# Mutating a minibinder against a radical SAM protein

The target is a radical SAM core domain-containing protein from Desulfovibrionaceae.

Target sequence: MKAVRCQPQMGKEALLGLLSVKSEGERAFVFDAAREARRRAFGNKVFLYGFLYLSTHCRNDCAFCQYRRSNSALERYRKPLEEMLEAAGRLAADGVHLLDLTLGEDPYYVEPAGFHRLLELVAALKEASGLPIMVSPGVLSAEQLVRLREAGADWYACYQETHNRDLFTRLRLEQDYDRRKRTRLEAAGCGLLAEDGLLTGIGESAEDLADSILDMAREPLNQVRAMSYVPHESTFPSTAGDTLEERRAHELLAIAAMRLVMEDRLIPASLDVDGLEGLAMRLKAGANVVTSIVPSGCGLAGVASKDLDIENQRRSVSAVVRQLGELGLEPALPGEYRAWVEQRRRGEER

Starting binder: MSERQREVQRLLLDLIEVVRENDEISKEVSESPVRVLQVMLLFVERGFSEEEFEFKKKKLKKFMSDVLKDVHRELYEKIMRRLNNFR

In silico complex, binder last:
Amino acid sequence: MKAVRCQPQMGKEALLGLLSVKSEGERAFVFDAAREARRRAFGNKVFLYGFLYLSTHCRNDCAFCQYRRSNSALERYRKPLEEMLEAAGRLAADGVHLLDLTLGEDPYYVEPAGFHRLLELVAALKEASGLPIMVSPGVLSAEQLVRLREAGADWYACYQETHNRDLFTRLRLEQDYDRRKRTRLEAAGCGLLAEDGLLTGIGESAEDLADSILDMAREPLNQVRAMSYVPHESTFPSTAGDTLEERRAHELLAIAAMRLVMEDRLIPASLDVDGLEGLAMRLKAGANVVTSIVPSGCGLAGVASKDLDIENQRRSVSAVVRQLGELGLEPALPGEYRAWVEQRRRGEER
Amino acid sequence: MSERQREVQRLLLDLIEVVRENDEISKEVSESPVRVLQVMLLFVERGFSEEEFEFKKKKLKKFMSDVLKDVHRELYEKIMRRLNNFR
Repeated sequence: MKAVRCQPQMGKEALLGLLSVKSEGERAFVFDAAREARRRAFGNKVFLYGFLYLSTHCRNDCAFCQYRRSNSALERYRKPLEEMLEAAGRLAADGVHLLDLTLGEDPYYVEPAGFHRLLELVAALKEASGLPIMVSPGVLSAEQLVRLREAGADWYACYQETHNRDLFTRLRLEQDYDRRKRTRLEAAGCGLLAEDGLLTGIGESAEDLADSILDMAREPLNQVRAMSYVPHESTFPSTAGDTLEERRAHELLAIAAMRLVMEDRLIPASLDVDGLEGLAMRLKAGANVVTSIVPSGCGLAGVASKDLDIENQRRSVSAVVRQLGELGLEPALPGEYRAWVEQRRRGEER
Repeated sequence: MSERQREVQRLLLDLIEVVRENDEISKEVSESPVRVLQVMLLFVERGFSEEEFEFKKKKLKKFMSDVLKDVHRELYEKIMRRLNNFR
């Protein structure tokens, strides 16, 4: 008897307790434990992800997203291949470990008639950069996922945001909970590494958040993230707390919880919410991947906040590396990331 | 799970029971030590070196002192006795 029947029950109670801590002493203990867990799995090494936002067009009307189709106030773009290749080249030269190709669920790219456009772009980025590629295009069919892998993608990201079915239905309007969840399973089944993510402050209870994290632990995910919901004029107020500090503490506890429950998974510290100023607190909570690194001067939009365009120069590789050093961390070697990716795609652990 | 991991797990579960069975402090106060002990349980389940455990045990002792020593001395001392006697 492996105590699995007791461990899941005890694990949820412990996880719920962890997500509910408020005192400085409790938080210090939690974050210390999360950092030790990261050190056991990754030492002092951190991976750096360059970010490319291909298209801000989206057919979905998610209640939490500034790019929801019903938000007519935003100027939308599709970046031409030449601009994407230039940005990719600069990121590669700067030393990122991966290119994250993100887009809204844009019919131009994801409908069957246009899907070849996305595949050609992935192949071009792979050829030009020589880097692992992550693609975040929205829900794809199993056939599309196979073709995406064959075009050179290494990762598929498709975030549930919450694993509470009722909350999902209220927020991801006209979308299918099970279909979205299944697409990550199908991606893993065809040899892509899979990422899921949660938003905090979107109406979830602490129990909902705990259930989501435990459900993610049972999925074939290689990267798991938590990010604070950032309200916009076209969306709703955050429910994670009355102050910015409270809302961020909630996110940081989710990051630590993910690290403790899923010790060997990759966990991002995204620059998209708080820029470079928010990097240290997320790393101290147990994250080990810096995401949303952009080249300066490329005019790329952020996913969570449009204000990040003004500060793109502060999201450089050099600025990130300096801050890592202050924390006793360092970027992994390119070979280390590639080895990790190859091991996980073969189903072996390093 | 190794025998050593099971021994540490039993210690932590025993401490949780000791805290929860105490009815002389408010539930709000007693749940803070319980939450920290439960975090320790999560940490232990993945394995640990003796150096890692000793470091975490030291931090746990500091936390218990900060939270309980001046609030409920008898409970604090009962917890510390178990932690100090555990090899």

All structures and outcomes here are computed rather than measured, so real binding may differ.

## L60I + F63R

What does L60I + F63R do to the starting design?

Computed binding goes down. The binder's Phe63 rests on target Gly25 and Glu26, and its Leu60 grazes target Phe29. The mutant cannot be placed reliably, perhaps for want of the flat aromatic ring. The starting design remains the incumbent, the best so far.

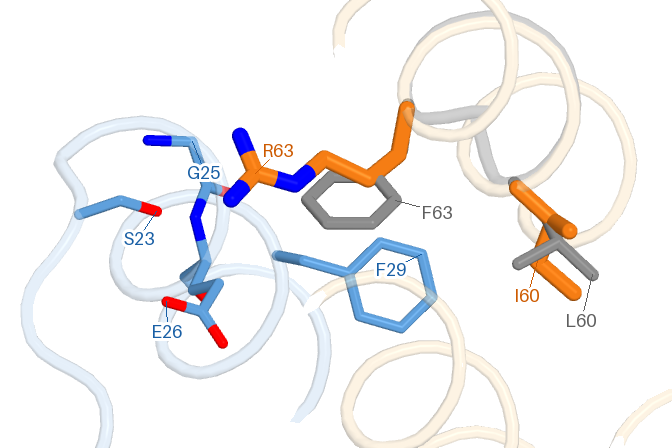
F63R and L60I, overlaid on the earlier pose near target Gly25, Glu26 and Phe29, with old side chains gray, new ones orange and target residues blue. Only one of the repeated predictions is pictured each time, with dashes for its possible hydrogen bonds; the text goes by what most predictions agree on, which may be fewer bonds.

## Q38Y + E52K

How does Q38Y + E52K fare?

It is expected to be a weaker binder, and its pose is uncertain. In the incumbent, Gln38 lies against target Ala14, and Glu52 forms a salt bridge with target Arg40. Lysine may repel that arginine, and tyrosine may fit poorly.

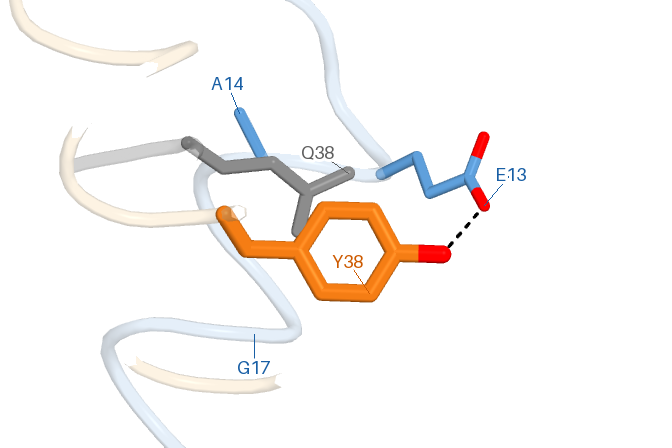
Q38Y beside target Glu13, Ala14 and Gly17.

## F43L + G47A

What follows from F43L + G47A?

The predicted effect is negative, with no dependable binding arrangement. The binder's Phe43 normally presses against target Glu36 and Arg40, while its Gly47 makes a backbone hydrogen bond to that arginine. Leucine offers less packing surface, and alanine may restrict the loop's shape.

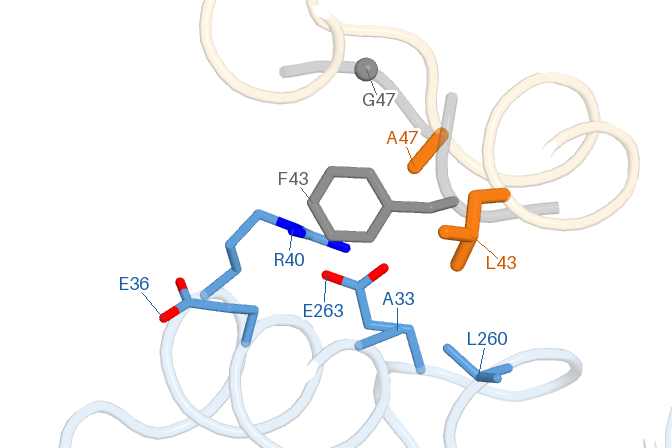
F43L and G47A near target Glu36, Arg40 and Leu260.

## R35H + K56Q

Does R35H + K56Q help or hurt?

It is expected to hurt, and where the mutant sits is unclear. The incumbent's Arg35 lies along target Gly17 and Val21 and pairs with Glu26, while its Lys56 hydrogen-bonds to the backbone of target Asp32. Histidine, shorter and mostly neutral, probably cannot maintain the salt bridge, though either mutation could be responsible.

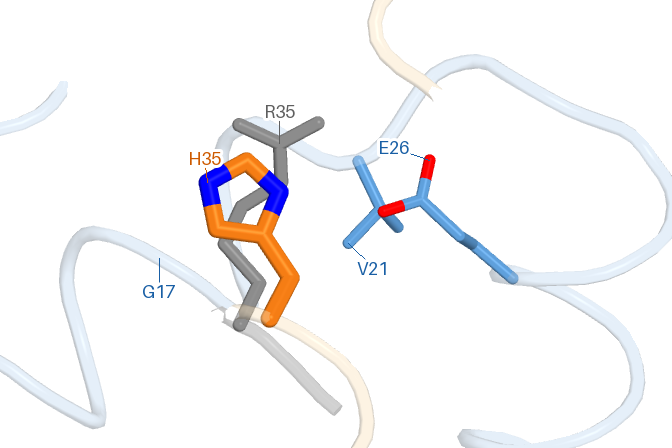
R35H with target Gly17, Val21 and Glu26.

## E45A + R46Q

What happens with E45A + R46Q?

Computed binding goes up sharply, and this mutant becomes the incumbent. The binder's loop residue Arg46 sits near target Arg40, a like charge. Glutamine instead hydrogen-bonds to the backbone of target Val261 and lies against Glu263. Binder Ala45 brushes target Arg5, whereas the glutamate has no lasting contact.

In the binder's second helix, Leu42 gains target Leu15 and Leu18, and Phe43 gains target Leu260. Less repulsion and fuller hydrophobic packing plausibly explain the gain, but neither mutation is tested alone.

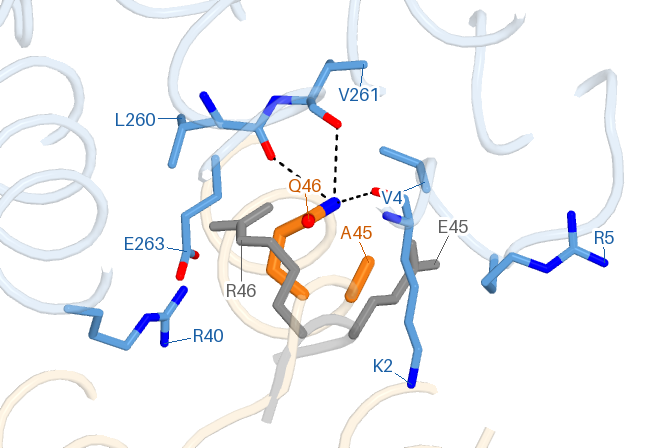
R46Q and E45A near target Arg5, Arg40, Val261 and Glu263.

## E17R

How does E17R compare with the incumbent?

It is expected to be a stronger binder and is carried forward. Neither side chain at this first-helix position consistently touches the target, and a salt bridge between binder Lys56 and target Asp32 disappears. The contacts do not explain the improvement.

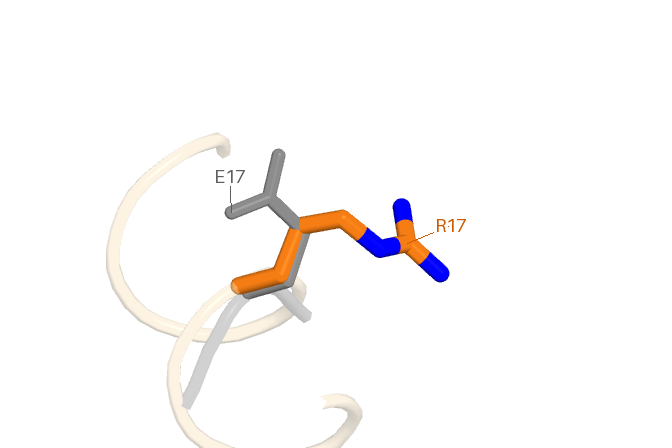
E17R, with no target residue near enough to draw.

## Q9A + E52S

What is the effect of Q9A + E52S?

The predicted effect is strongly negative. Binder Ala9 loses the glutamine's contact with target Met10. In the third helix, binder Ser52 hydrogen-bonds to target Glu36 but gives up the salt bridge to Arg40. This may be a poor exchange, consistent with the earlier E52K mutant.

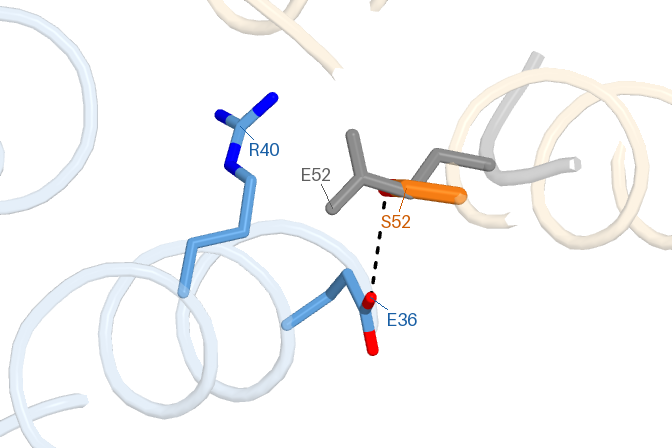
E52S with target Glu36 and Arg40.

## L13E + V39T

Where does L13E + V39T leave the design?

Computed binding goes down. Binder Glu13 still touches target Met10, while binder Thr39 keeps target Phe29 and Val30 but loses Leu18. Both mutations put polar groups against nonpolar side chains, which probably carries a cost in shedding water.

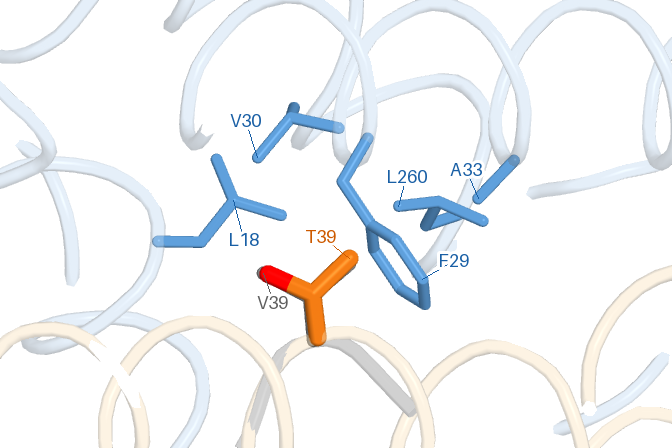
V39T among target Leu18, Phe29 and Val30.

## Q46V + K59Q

And what of Q46V + K59Q?

This mutant is expected to be a far weaker binder, and no reliable pose emerges. Valine lacks the amide that binder Gln46 offers to the backbone of target Leu260 and Val261. Glutamine lacks the charge that pairs binder Lys59 with target Asp32. Either loss could matter.

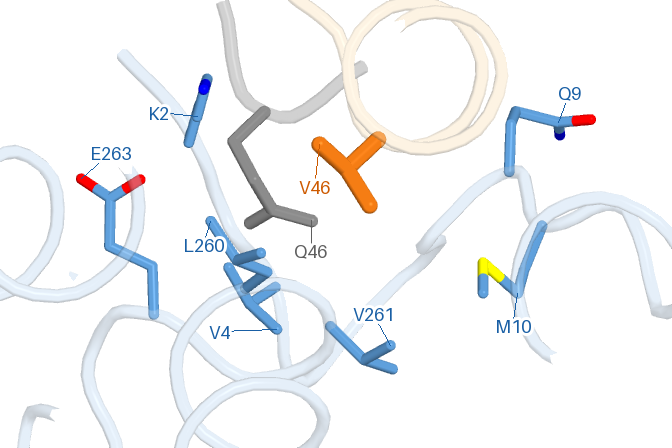
Q46V near target Leu260, Val261 and Glu263.

## L37I

Does L37I make a difference?

It is expected to hurt a great deal. Neither residue at this second-helix position holds a contact with the target. Binder Leu42 loses target Leu15, although binder Lys56 and Lys59 gain contacts with target Asp32. Isoleucine branches close to the backbone and might disturb the helix, but the contacts leave so large a drop unexplained.

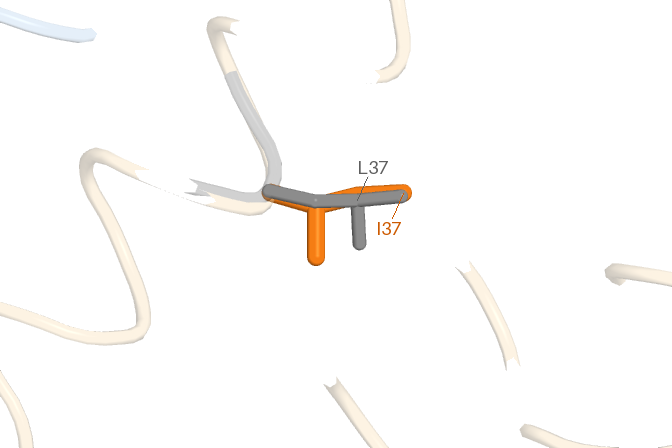
L37I, with no target residue within drawing range.

## K59H + L60M

How does the design respond to K59H + L60M?

Computed binding goes down steeply. Binder His59 rests on target Phe29 and Asp32 without the lysine's salt bridge, while binder Met60 touches Phe29 as leucine does. Binder Val36 also loses target Glu26. The missing charge is a plausible cause, shared with the K59Q mutant, though neither isolates it.

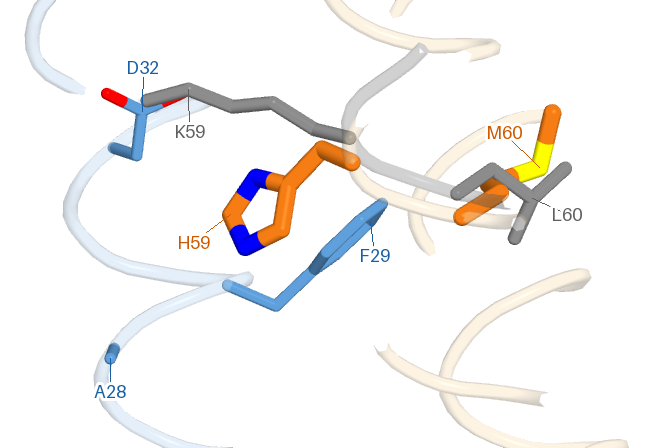
K59H and L60M beside target Ala28, Phe29 and Asp32.

## Q9V + Q38Y

What comes of Q9V + Q38Y?

A much weaker binder is expected. Binder Val9 loses target Met10. Binder Tyr38 keeps target Ala14 and hydrogen-bonds to Glu13, replacing the glutamine's bond to that residue's backbone. Meanwhile, binder Leu42 loses target Leu15 and Leu18, suggesting that the bulky ring keeps the helix from settling.

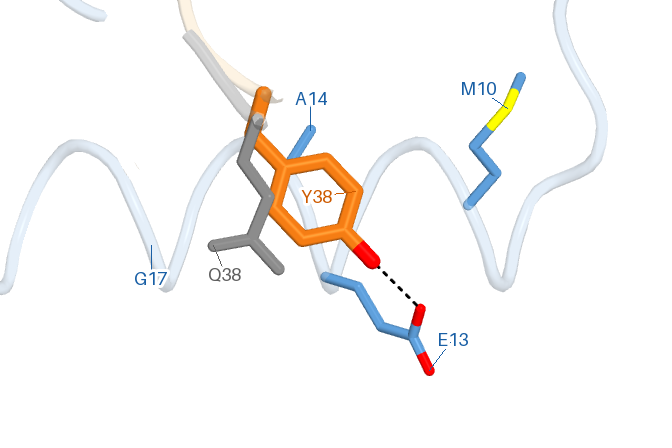
Q38Y near target Met10, Glu13 and Ala14.

## Q9I + Q46M

Which way does Q9I + Q46M move the prediction?

The predicted effect is heavily negative. Binder Ile9 leaves target Met10 and only skims Cys6. Binder Met46 touches target Val261 but lacks the glutamine's hydrogen bonds to the target backbone. As with valine, a nonpolar side chain seems ill suited here, although every mutant replacing binder Gln9 also falls far behind.

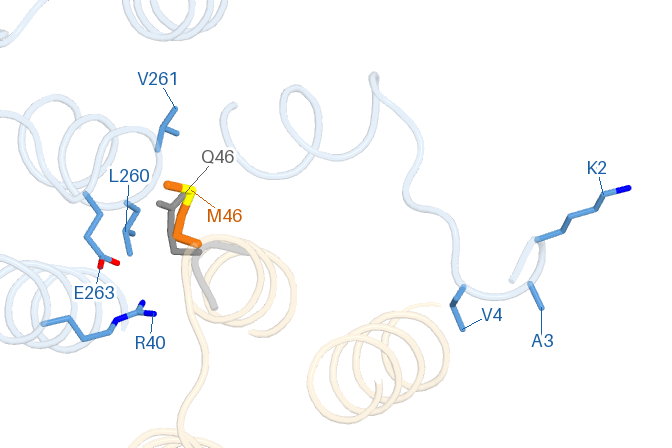
Q46M beside target Leu260, Val261 and Glu263.

## S32A + K56M

What does S32A + K56M bring?

It is expected to help, and the mutant becomes the incumbent. Binder Ala32 trades a hydrogen bond with target Glu26 for packing against it. Where binder Lys56 touches target Ala33, methionine also reaches Phe29 and Asp32, and its flexible nonpolar chain may suit this partly hydrophobic patch.

Binder Leu42, Phe55 and Lys59 gain target Leu260, Glu36 and Phe29, respectively. The pair's added packing apparently outweighs the loss of binder Gln46's hydrogen bond to target Leu260.

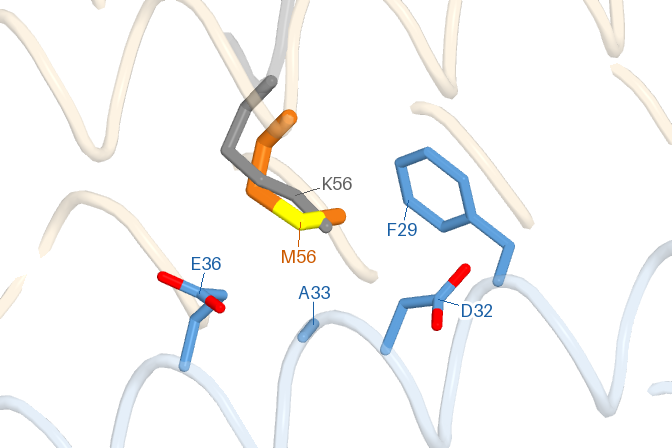
K56M among target Phe29, Asp32 and Ala33.

## E17R + S32A + E45A + R46Q + K56M

Which design comes out best overall?

The one carrying these mutations is expected to be a far stronger binder than the start, and its interface is predicted with confidence.

Final binder: MSERQREVQRLLLDLIRVVRENDEISKEVSEAPVRVLQVMLLFVAQGFSEEEFEFMKKKLKKFMSDVLKDVHRELYEKIMRRLNNFR

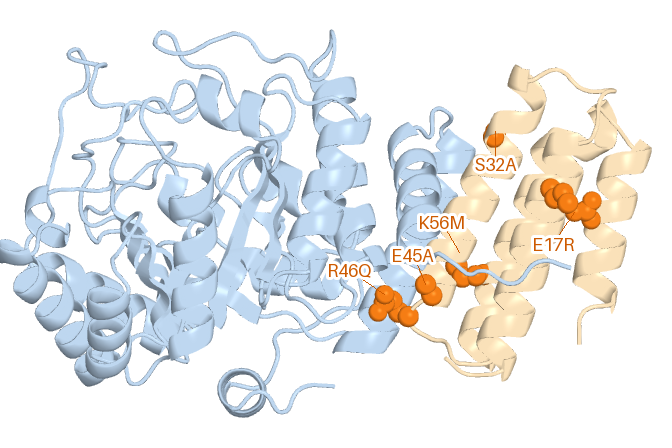
The final complex, with the target pale blue, the binder pale orange and side chains that differ from the start as orange spheres.

What does this target want from a binder?

The predictions favor a hydrophobic core, with binder Val36, Val39, Leu42, Phe43 and Met56 covering target Leu15, Leu18, Phe29, Val30, Ala33 and Leu260, and binder Phe63 resting on target Gly25 and Glu26. Around it they favor complementary charges: binder Arg20, Arg35, Glu52 and Lys59 opposite target Glu13, Glu26, Arg40 and Asp32, respectively. They also favor keeping the binder's Gln46 and Gly47 in the loop, Gln9 and Gln38 in the helices, and Arg17 and Leu37 outside direct contact.

They disfavor a positive or nonpolar side chain at binder position 46, polar ones at 13 and 39, tyrosine at 38, isoleucine at 37, and loss of the salt bridges at 35, 52 and 59. Most of these preferences are inferred from paired mutations, as only E17R and L37I are tested alone.